Designing a minibinder for a DUF1257 domain-containing protein

A surface rich in arginine, glutamine and histidine poses an awkward chemical problem: its polar groups are already well served by water, and a binder must compensate for the water it displaces. The site considered here, on a DUF1257 domain-containing protein from Microcoleaceae, is such a surface.

Target sequence: MIARLGVISLTGEVEREELIAQLRAAGVKHNPDDILRIARLPDGKIVFLEIGNDGSGWQHIRKQHAENFAGRGIPEDQIIDAVIAAVINGRILGNQGRSRTVYEIDFNGAIQYISVEVANNGYIVGANPTRQNLIRRFTQER

The starting binder, a helical protein of 67 residues: QKYSKKALKVMDKIRKKLSKKKLKNFSQKDKDKLDDLIDELYTYISQKDIKKFLKDEFGKEYEEFIN

Predicted complex (target, then binder):
């Protein structure tokens, strides 16, 4: 057990635990053991992605959209990074459907368009690669 | 069941809209509304499943709404 590895792991755990403590203090419903990613947005809002189930969270995103994400150049092991990057850094273009905000991001040197639903409490409900016809409308037919 | 309740509800809305009026009789407003429903369905189910749903249930002329 090397102290350098312990310090790196402890630093990441401290930031994670700090954000989870803030969720708890705000009365936000969450399952800490299920949180795969948690981050603070530039405006101070905390967003988090849980393991979830077939209807929401990571298991839903993977089951329904991993193949389409891969077709857009985002392999399954990068989807979570891309979704979090979209919410943190993405340029908002509009909406897809009732509840998903469309983000434009530069991800690993390529422009990507990702639709993400973030609930009012910061829970990431779902994400999908933005529908091609909608991208065309936002980028060409405005 | 294969799809979530939310996905099934949107699929039913699409079925109802397409059962009332043939595509050839769609106004631009009708096409825009169908497009909005398909945008929402894309948030719940895969692109491959949407393509199959539209082509198998309604025919190839709905291909313009797949992407």
């Amino acid at each position: 057990m090397i102290a350098r590895l312990g310090v790196i792991s402890l630093t990441g755990e401290v930031e994670r635990e700090e954000l989870i403590a803030q969720l708890r203090a705000a009365g936000v419903k969450h399952n800490p053991d299920d949180i795969l990613r948690i981050a603070r947005l530039p405006d101070g809002k905390i967003v988090f992605l849980e393991i979830g189930n077939d209807g929401s969270g990571w298991q839903h995103i993977r089951k329904q959209h991993a193949e389409n994400f891969a077709g857009r150049g985002i392999p399954e092991d990068q989807i979570i990074d891309a979704v979090i990057a979209a919410v943190i850094n993405g340029r908002i273009l509009g909406n897809q459907g009732r509840s998903r905000t469309v983000y434009e991001i530069d991800f690993n040197g390529a422009i990507q368009y990702i639709s993400v639903e973030v609930a009012n409490n910061g829970y990431i409900v779902g994400a999908n690669p933005t529908r091609q016809n909608l991208i065309r409308r936002f980028t060409q037919e405005r | 069941q294969k799809y979530s309740k939310k996905a099934l509800k949107v699929m039913d809305k699409i079925r109802k809209k397409l059962s009332k009026k043939k595509l050839k009789n769609f106004s631009q407003k009708d096409k825009d509304k169908l497009d909005d429903l398909i945008d929402e369905l894309y948030t719940y189910i895969s692109q491959k499943d949407i393509k199959k749903f539209l082509k198998d249930e309604f025919g190839k002329e709905y291909e313009e709404f797949i992407n």

Nothing here is measured; all structures and effects on binding come from computation. Each variant is made from, and compared with, the best design so far, called the reference. Swaps always refer to binder residues.

1. Which word describes the binding consequence of D35->A with Y44->W? Prediction: Decline. Both positions lie in helix 2. Alanine gives up the salt bridge from binder D35 to target R131, while tryptophan rests against target V125 where tyrosine only grazes the site. The lost charge pair may outweigh the added packing, though the swaps are not tested separately.

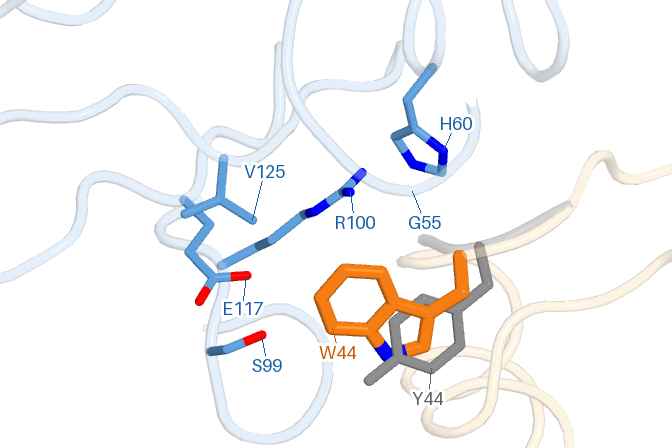
Y44->W near target H60, R100 and V125, with the old side chain gray, the new one orange and target residues blue, as in all close-ups. Dashes in these pictures mark polar contacts in a single prediction; the description keeps to bonds found in a majority of the models.

2. What do I38->W, D39->Q, T43->Y and F65->Q together do to affinity? Prediction: They reduce it sharply, leaving no reliable bound arrangement. In the reference, binder I38, D39 and F65 all engage target R131, and binder T43 lies against target Q96 and R100. Crowding along helix 2 and the lost charge are plausible causes, but no single swap can be blamed.

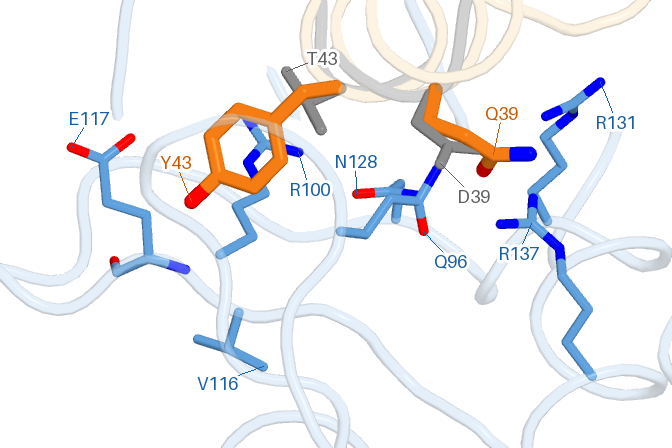
T43->Y and D39->Q, overlaid on the earlier pose, near target Q96, R100 and R131.

3. Is Y42->D favourable or unfavourable for binding? Prediction: Favourable. This helix 2 tyrosine leans on target R131, whereas aspartate hydrogen-bonds to target Q96 and N128. A small, negatively charged acceptor seems to suit this polar, basic patch better than an aromatic ring. The variant becomes the reference.

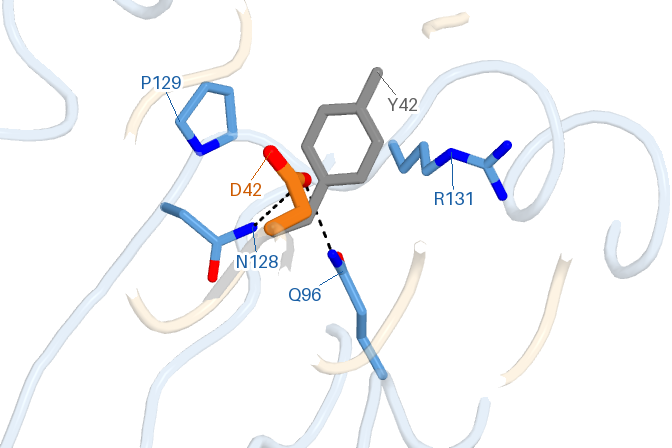
Y42->D with target Q96, N128, P129 and R131.

4. Better, worse or tie: which tag fits D39->N with T43->H? Prediction: Better. The binder shifts on the target. Asparagine surrenders aspartate's salt bridges to target R131 and R137 but hydrogen-bonds to target S99 and to both the backbone and side chain of Q96. Histidine trades threonine's contacts around target H65, Q96 and R100 for hydrogen bonds to target H60, R100, E117 and the G55 backbone, and it sits against target V125. Both new side chains can donate and accept hydrogen bonds, which may explain the fit. The pair is carried forward.

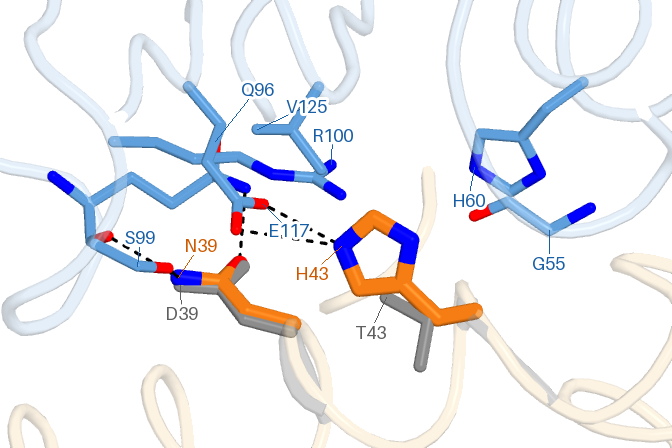
T43->H and D39->N, with the old binder overlaid on the new pose, near target G55, Q96, S99 and E117.

5. Should D35->Y be avoided? Prediction: Yes, binding drops. The salt bridge to target R131 gives way to a ring lying against target N133. The binder also moves, and its Q28 and D32 lose hold of target R137. As a lone swap, this supports the inference that position 35 benefits from an acid.

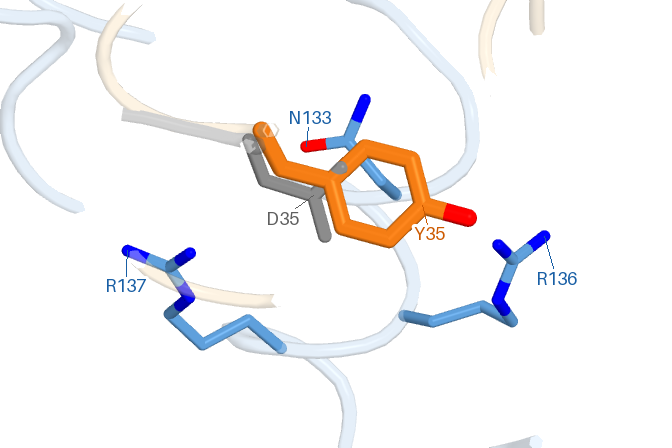
D35->Y, with the old binder overlaid on the new pose, near target N133, R136 and R137.

6. What follows for binding from D36->E, S46->Q, F65->Y and I66->D? Prediction: Improvement. In helix 2, glutamate loses aspartate's salt bridge to target R98 but keeps the packing and backbone hydrogen bond there, adding bonds to the backbone and side chain of target S99. In helix 4, binder Y65 rests on target R131, replacing a backbone hydrogen bond. Loop positions 46 and 66 remain marginal. Glutamate's longer reach is an attractive explanation, but it is not isolated. All four swaps enter the reference.

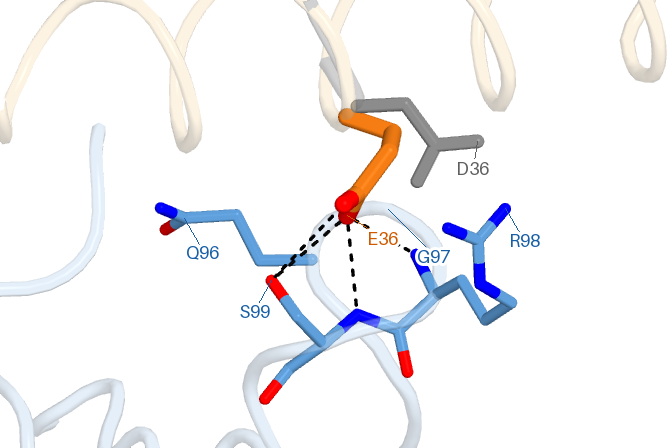
D36->E beside target Q96, G97, R98 and S99.

7. What happens to affinity with D32->P and E64->R? Prediction: It falls steeply, and the binder cannot be placed with confidence. In the reference, binder D32 pairs with target R137, and binder E64 has a backbone hydrogen bond with target N133. Proline removes a charge and may distort helix 2, while arginine brings positive charge toward a basic surface. Either could be responsible.

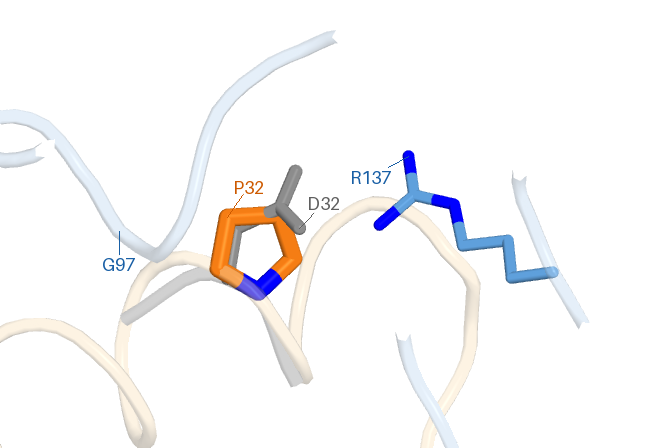
D32->P, overlaid on the earlier pose, near target G97 and R137.

8. Does E36->I count as favourable or unfavourable? Prediction: Strongly unfavourable, with no dependable model of the complex. Isoleucine's side chain cannot reproduce glutamate's hydrogen bonds to the target loop at R98 and S99. That loop appears to need a polar partner.

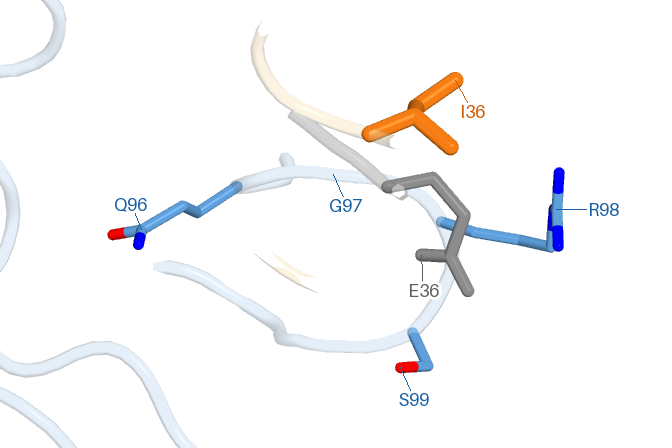
E36->I beside target Q96, G97, R98 and S99.

9. Is the variant with Q28->K and H43->Q better, worse or a tie? Prediction: Much worse. Lysine still lies against target R137 but now sets like charges side by side. Glutamine loses histidine's hydrogen bonds to target G55 and E117 and only brushes V125. A new bond from binder D42 to target H60 apparently cannot compensate. Both swaps may contribute.

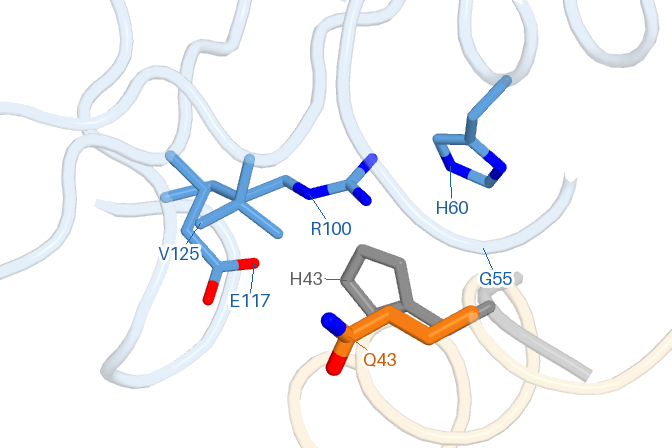
H43->Q among target G55, H60, R100, E117 and V125.

10. Is Q47->T a swap to avoid? Prediction: Not necessarily; it looks neutral. This helix 3 position keeps its backbone hydrogen bond with target Q64 but stops packing there. Elsewhere, gains such as a bond from binder D49 to target N68 accompany the loss of the bond from binder E64 to target N133. The changes may roughly cancel, and the reference stays.

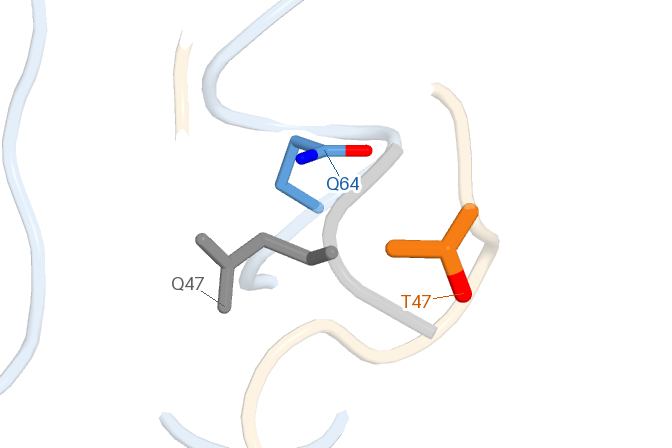
Q47->T, with the old binder overlaid on the new pose, beside target Q64.

11. What sums up the effect of D35->H, E36->Y, D42->G and H43->I on binding? Prediction: A large decline, with no trustworthy placement. These swaps remove the helix 2 side chains that bond to target R131, S99 and E117. They also remove binder D42, which in the current reference hydrogen-bonds to target Q64 and H65 and forms a salt bridge with R100. Losing so much polar chemistry probably explains the result, though individual shares are unknown.

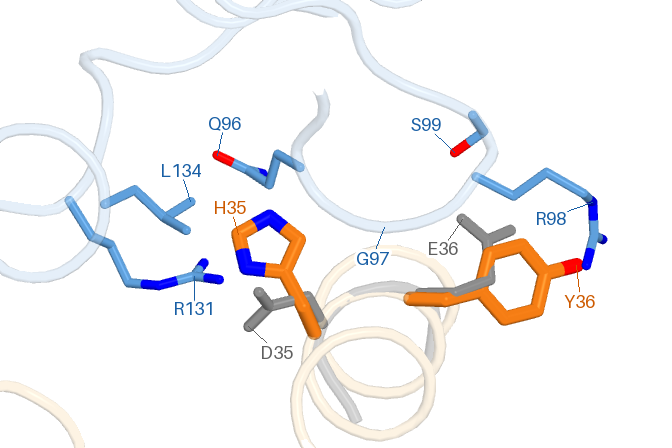
E36->Y and D35->H, overlaid on the earlier pose, near target R98, S99 and R131.

12. What do D42->Y and Q47->A do to affinity? Prediction: They reduce it greatly, and no convincing complex forms. Tyrosine cannot keep aspartate's salt bridge to target R100, and alanine has little to lay against target Q64. Since position 47 tolerates threonine, suspicion falls on position 42, but this pair cannot settle the matter.

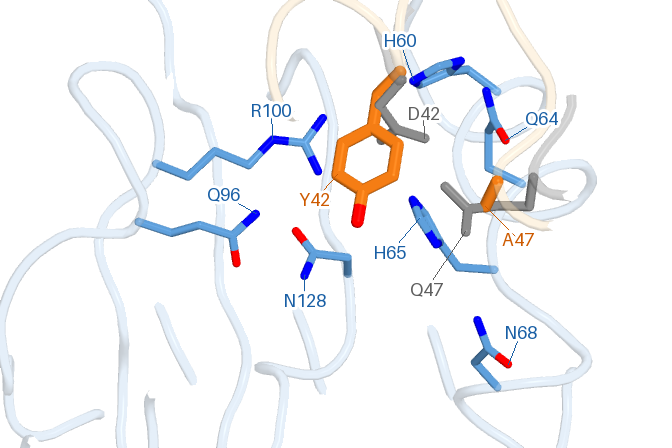
D42->Y and Q47->A near target Q64, H65, N68 and R100.

13. Is D42->N with I50->R favourable or unfavourable? Prediction: Very unfavourable; the binder finds no well-defined position. Asparagine keeps aspartate's size but lacks the charge that pairs with target R100. Binder I50, in helix 3, scarcely reaches target Q64, and arginine there adds bulk and positive charge. Both swaps could weaken electrostatic attraction.

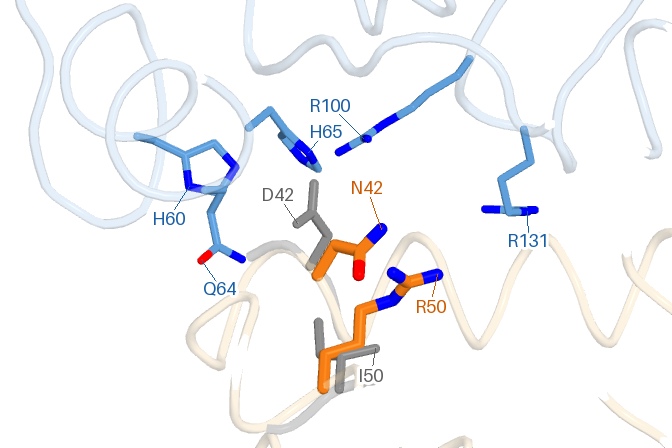
D42->N and I50->R, overlaid on the earlier pose, near target Q64, H65, R100 and R131.

14. Which tag suits D42->Y alone: better, worse or tie? Prediction: Far worse, without a credible bound structure. This swap is therefore enough to produce a loss like that of variant 12. The starting design does dock with tyrosine here, so the present arrangement seems to depend more on aspartate's bonds to target Q64, H65 and R100, or to leave less room for a ring.

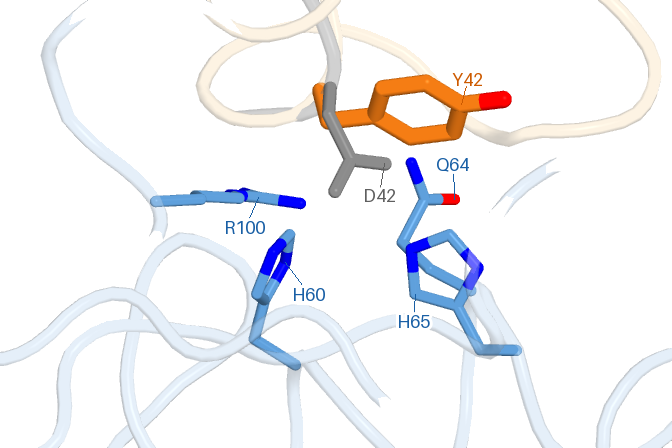
D42->Y, overlaid on the earlier pose, among target H60, Q64, H65 and R100.

15. Should D35->S with Q46->V be avoided? Prediction: Yes, binding drops a great deal. Serine stays against target Q96 but offers target R131 a hydrogen bond in place of a salt bridge. Valine, like glutamine, only skims target K63 and Q64. The lost charge fits the other results at position 35, although valine might also strain the binder's loop.

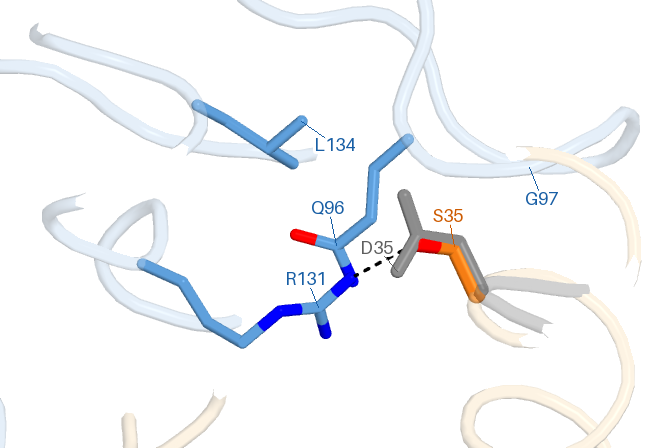
D35->S with target Q96, G97, R131 and L134.

16. What is the binding consequence of Q46->S? Prediction: Essentially none. Both side chains make only glancing contact near target Q64. Restoring the starting serine thus suggests that glutamine contributes little to the gain in variant 6. The reference keeps Q46.

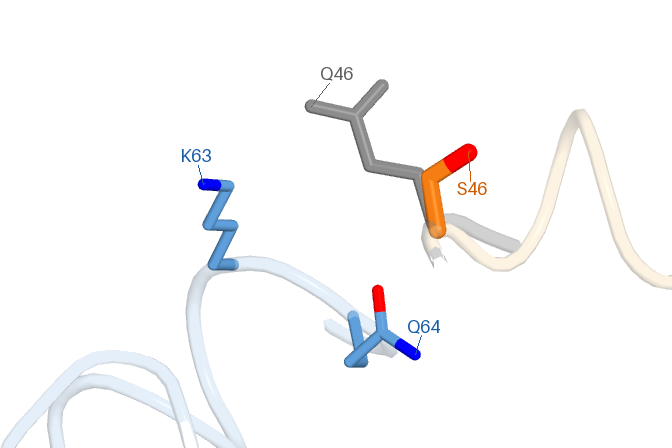
Q46->S beside target K63 and Q64.

17. How does affinity respond to H43->T with N67->Q? Prediction: It is greatly reduced. Threonine returns to target H65, Q96 and R100, forfeiting histidine's contacts with target G55, E117 and V125. The binder's last residue leaves target N68, the pose shifts, and binder Q28 and D32 disengage from target R137. With variant 9, this suggests that histidine anchors the arrangement, though neither variant changes it alone.

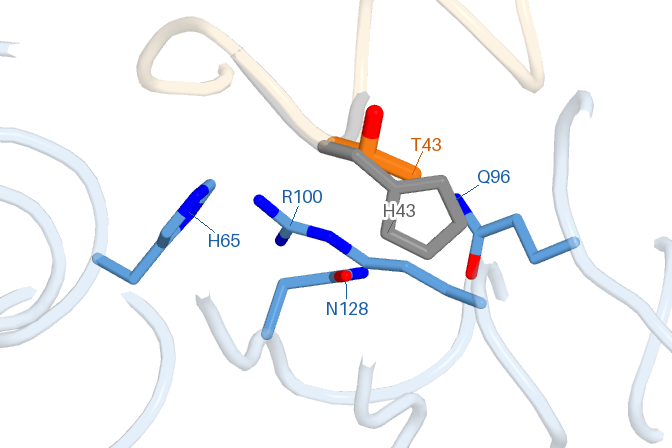
H43->T, with the old binder overlaid on the new pose, near target H65, Q96, R100 and N128.

18. Are D32->L and E36->Y together favourable or unfavourable? Prediction: Highly unfavourable, leaving the binder's placement uncertain. Leucine cannot form aspartate's salt bridge to target R137, and tyrosine is probably a poor substitute for glutamate against the target loop at R98 and S99. Their separate costs are unresolved.

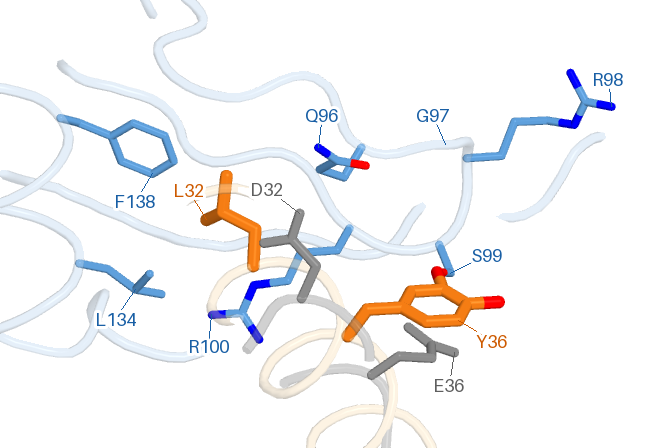
E36->Y and D32->L near target Q96, R98, S99, L134 and F138.

The best design overall is variant 6, which carries D36->E, D39->N, Y42->D, T43->H, S46->Q, F65->Y and I66->D. It is predicted to bind far better than the starting design, and its interface is modelled with confidence.

Final sequence: QKYSKKALKVMDKIRKKLSKKKLKNFSQKDKDKLDELINELDHYIQQKDIKKFLKDEFGKEYEEYDN

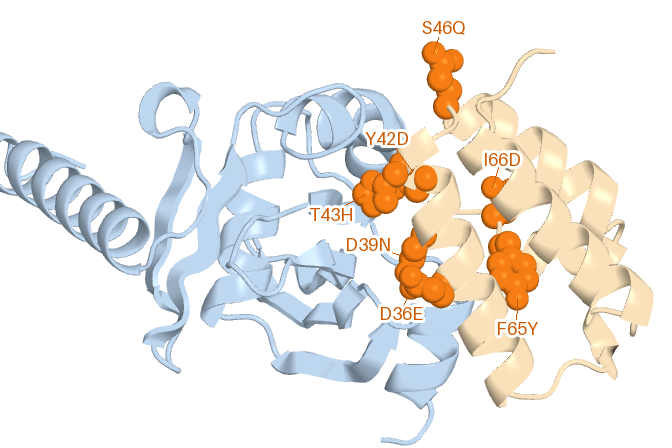
The whole final complex, with the target pale blue, the binder pale orange and side chains that differ from the start as orange spheres.

The predictions favour a binder whose helix 2 presents a polar, acidic face. The best-supported choices, each tested by a lone swap, are aspartate at 35 for target R131, glutamate at 36 for the target loop at R98 and S99, and aspartate at 42 for target Q64, H65 and R100. Combined swaps also point to asparagine at 39 for target Q96 and S99, histidine at 43 for target G55, E117 and V125, and aspartate at 32 for target R137. There is some latitude at the edge, where binder position 46 accepts serine or glutamine and 47 accepts glutamine or threonine.

The predictions disfavour replacing the acids at 32, 35, 36 and 42 with hydrophobic, aromatic or neutral polar side chains, and every variant that introduces lysine or arginine fares badly, though always alongside another swap. Charge is not the whole answer, since an improved variant gives up the acid at 39. The modelled target appears to want acids placed where they meet its arginines and loop donors, with well-fitted hydrogen-bonding side chains alongside them.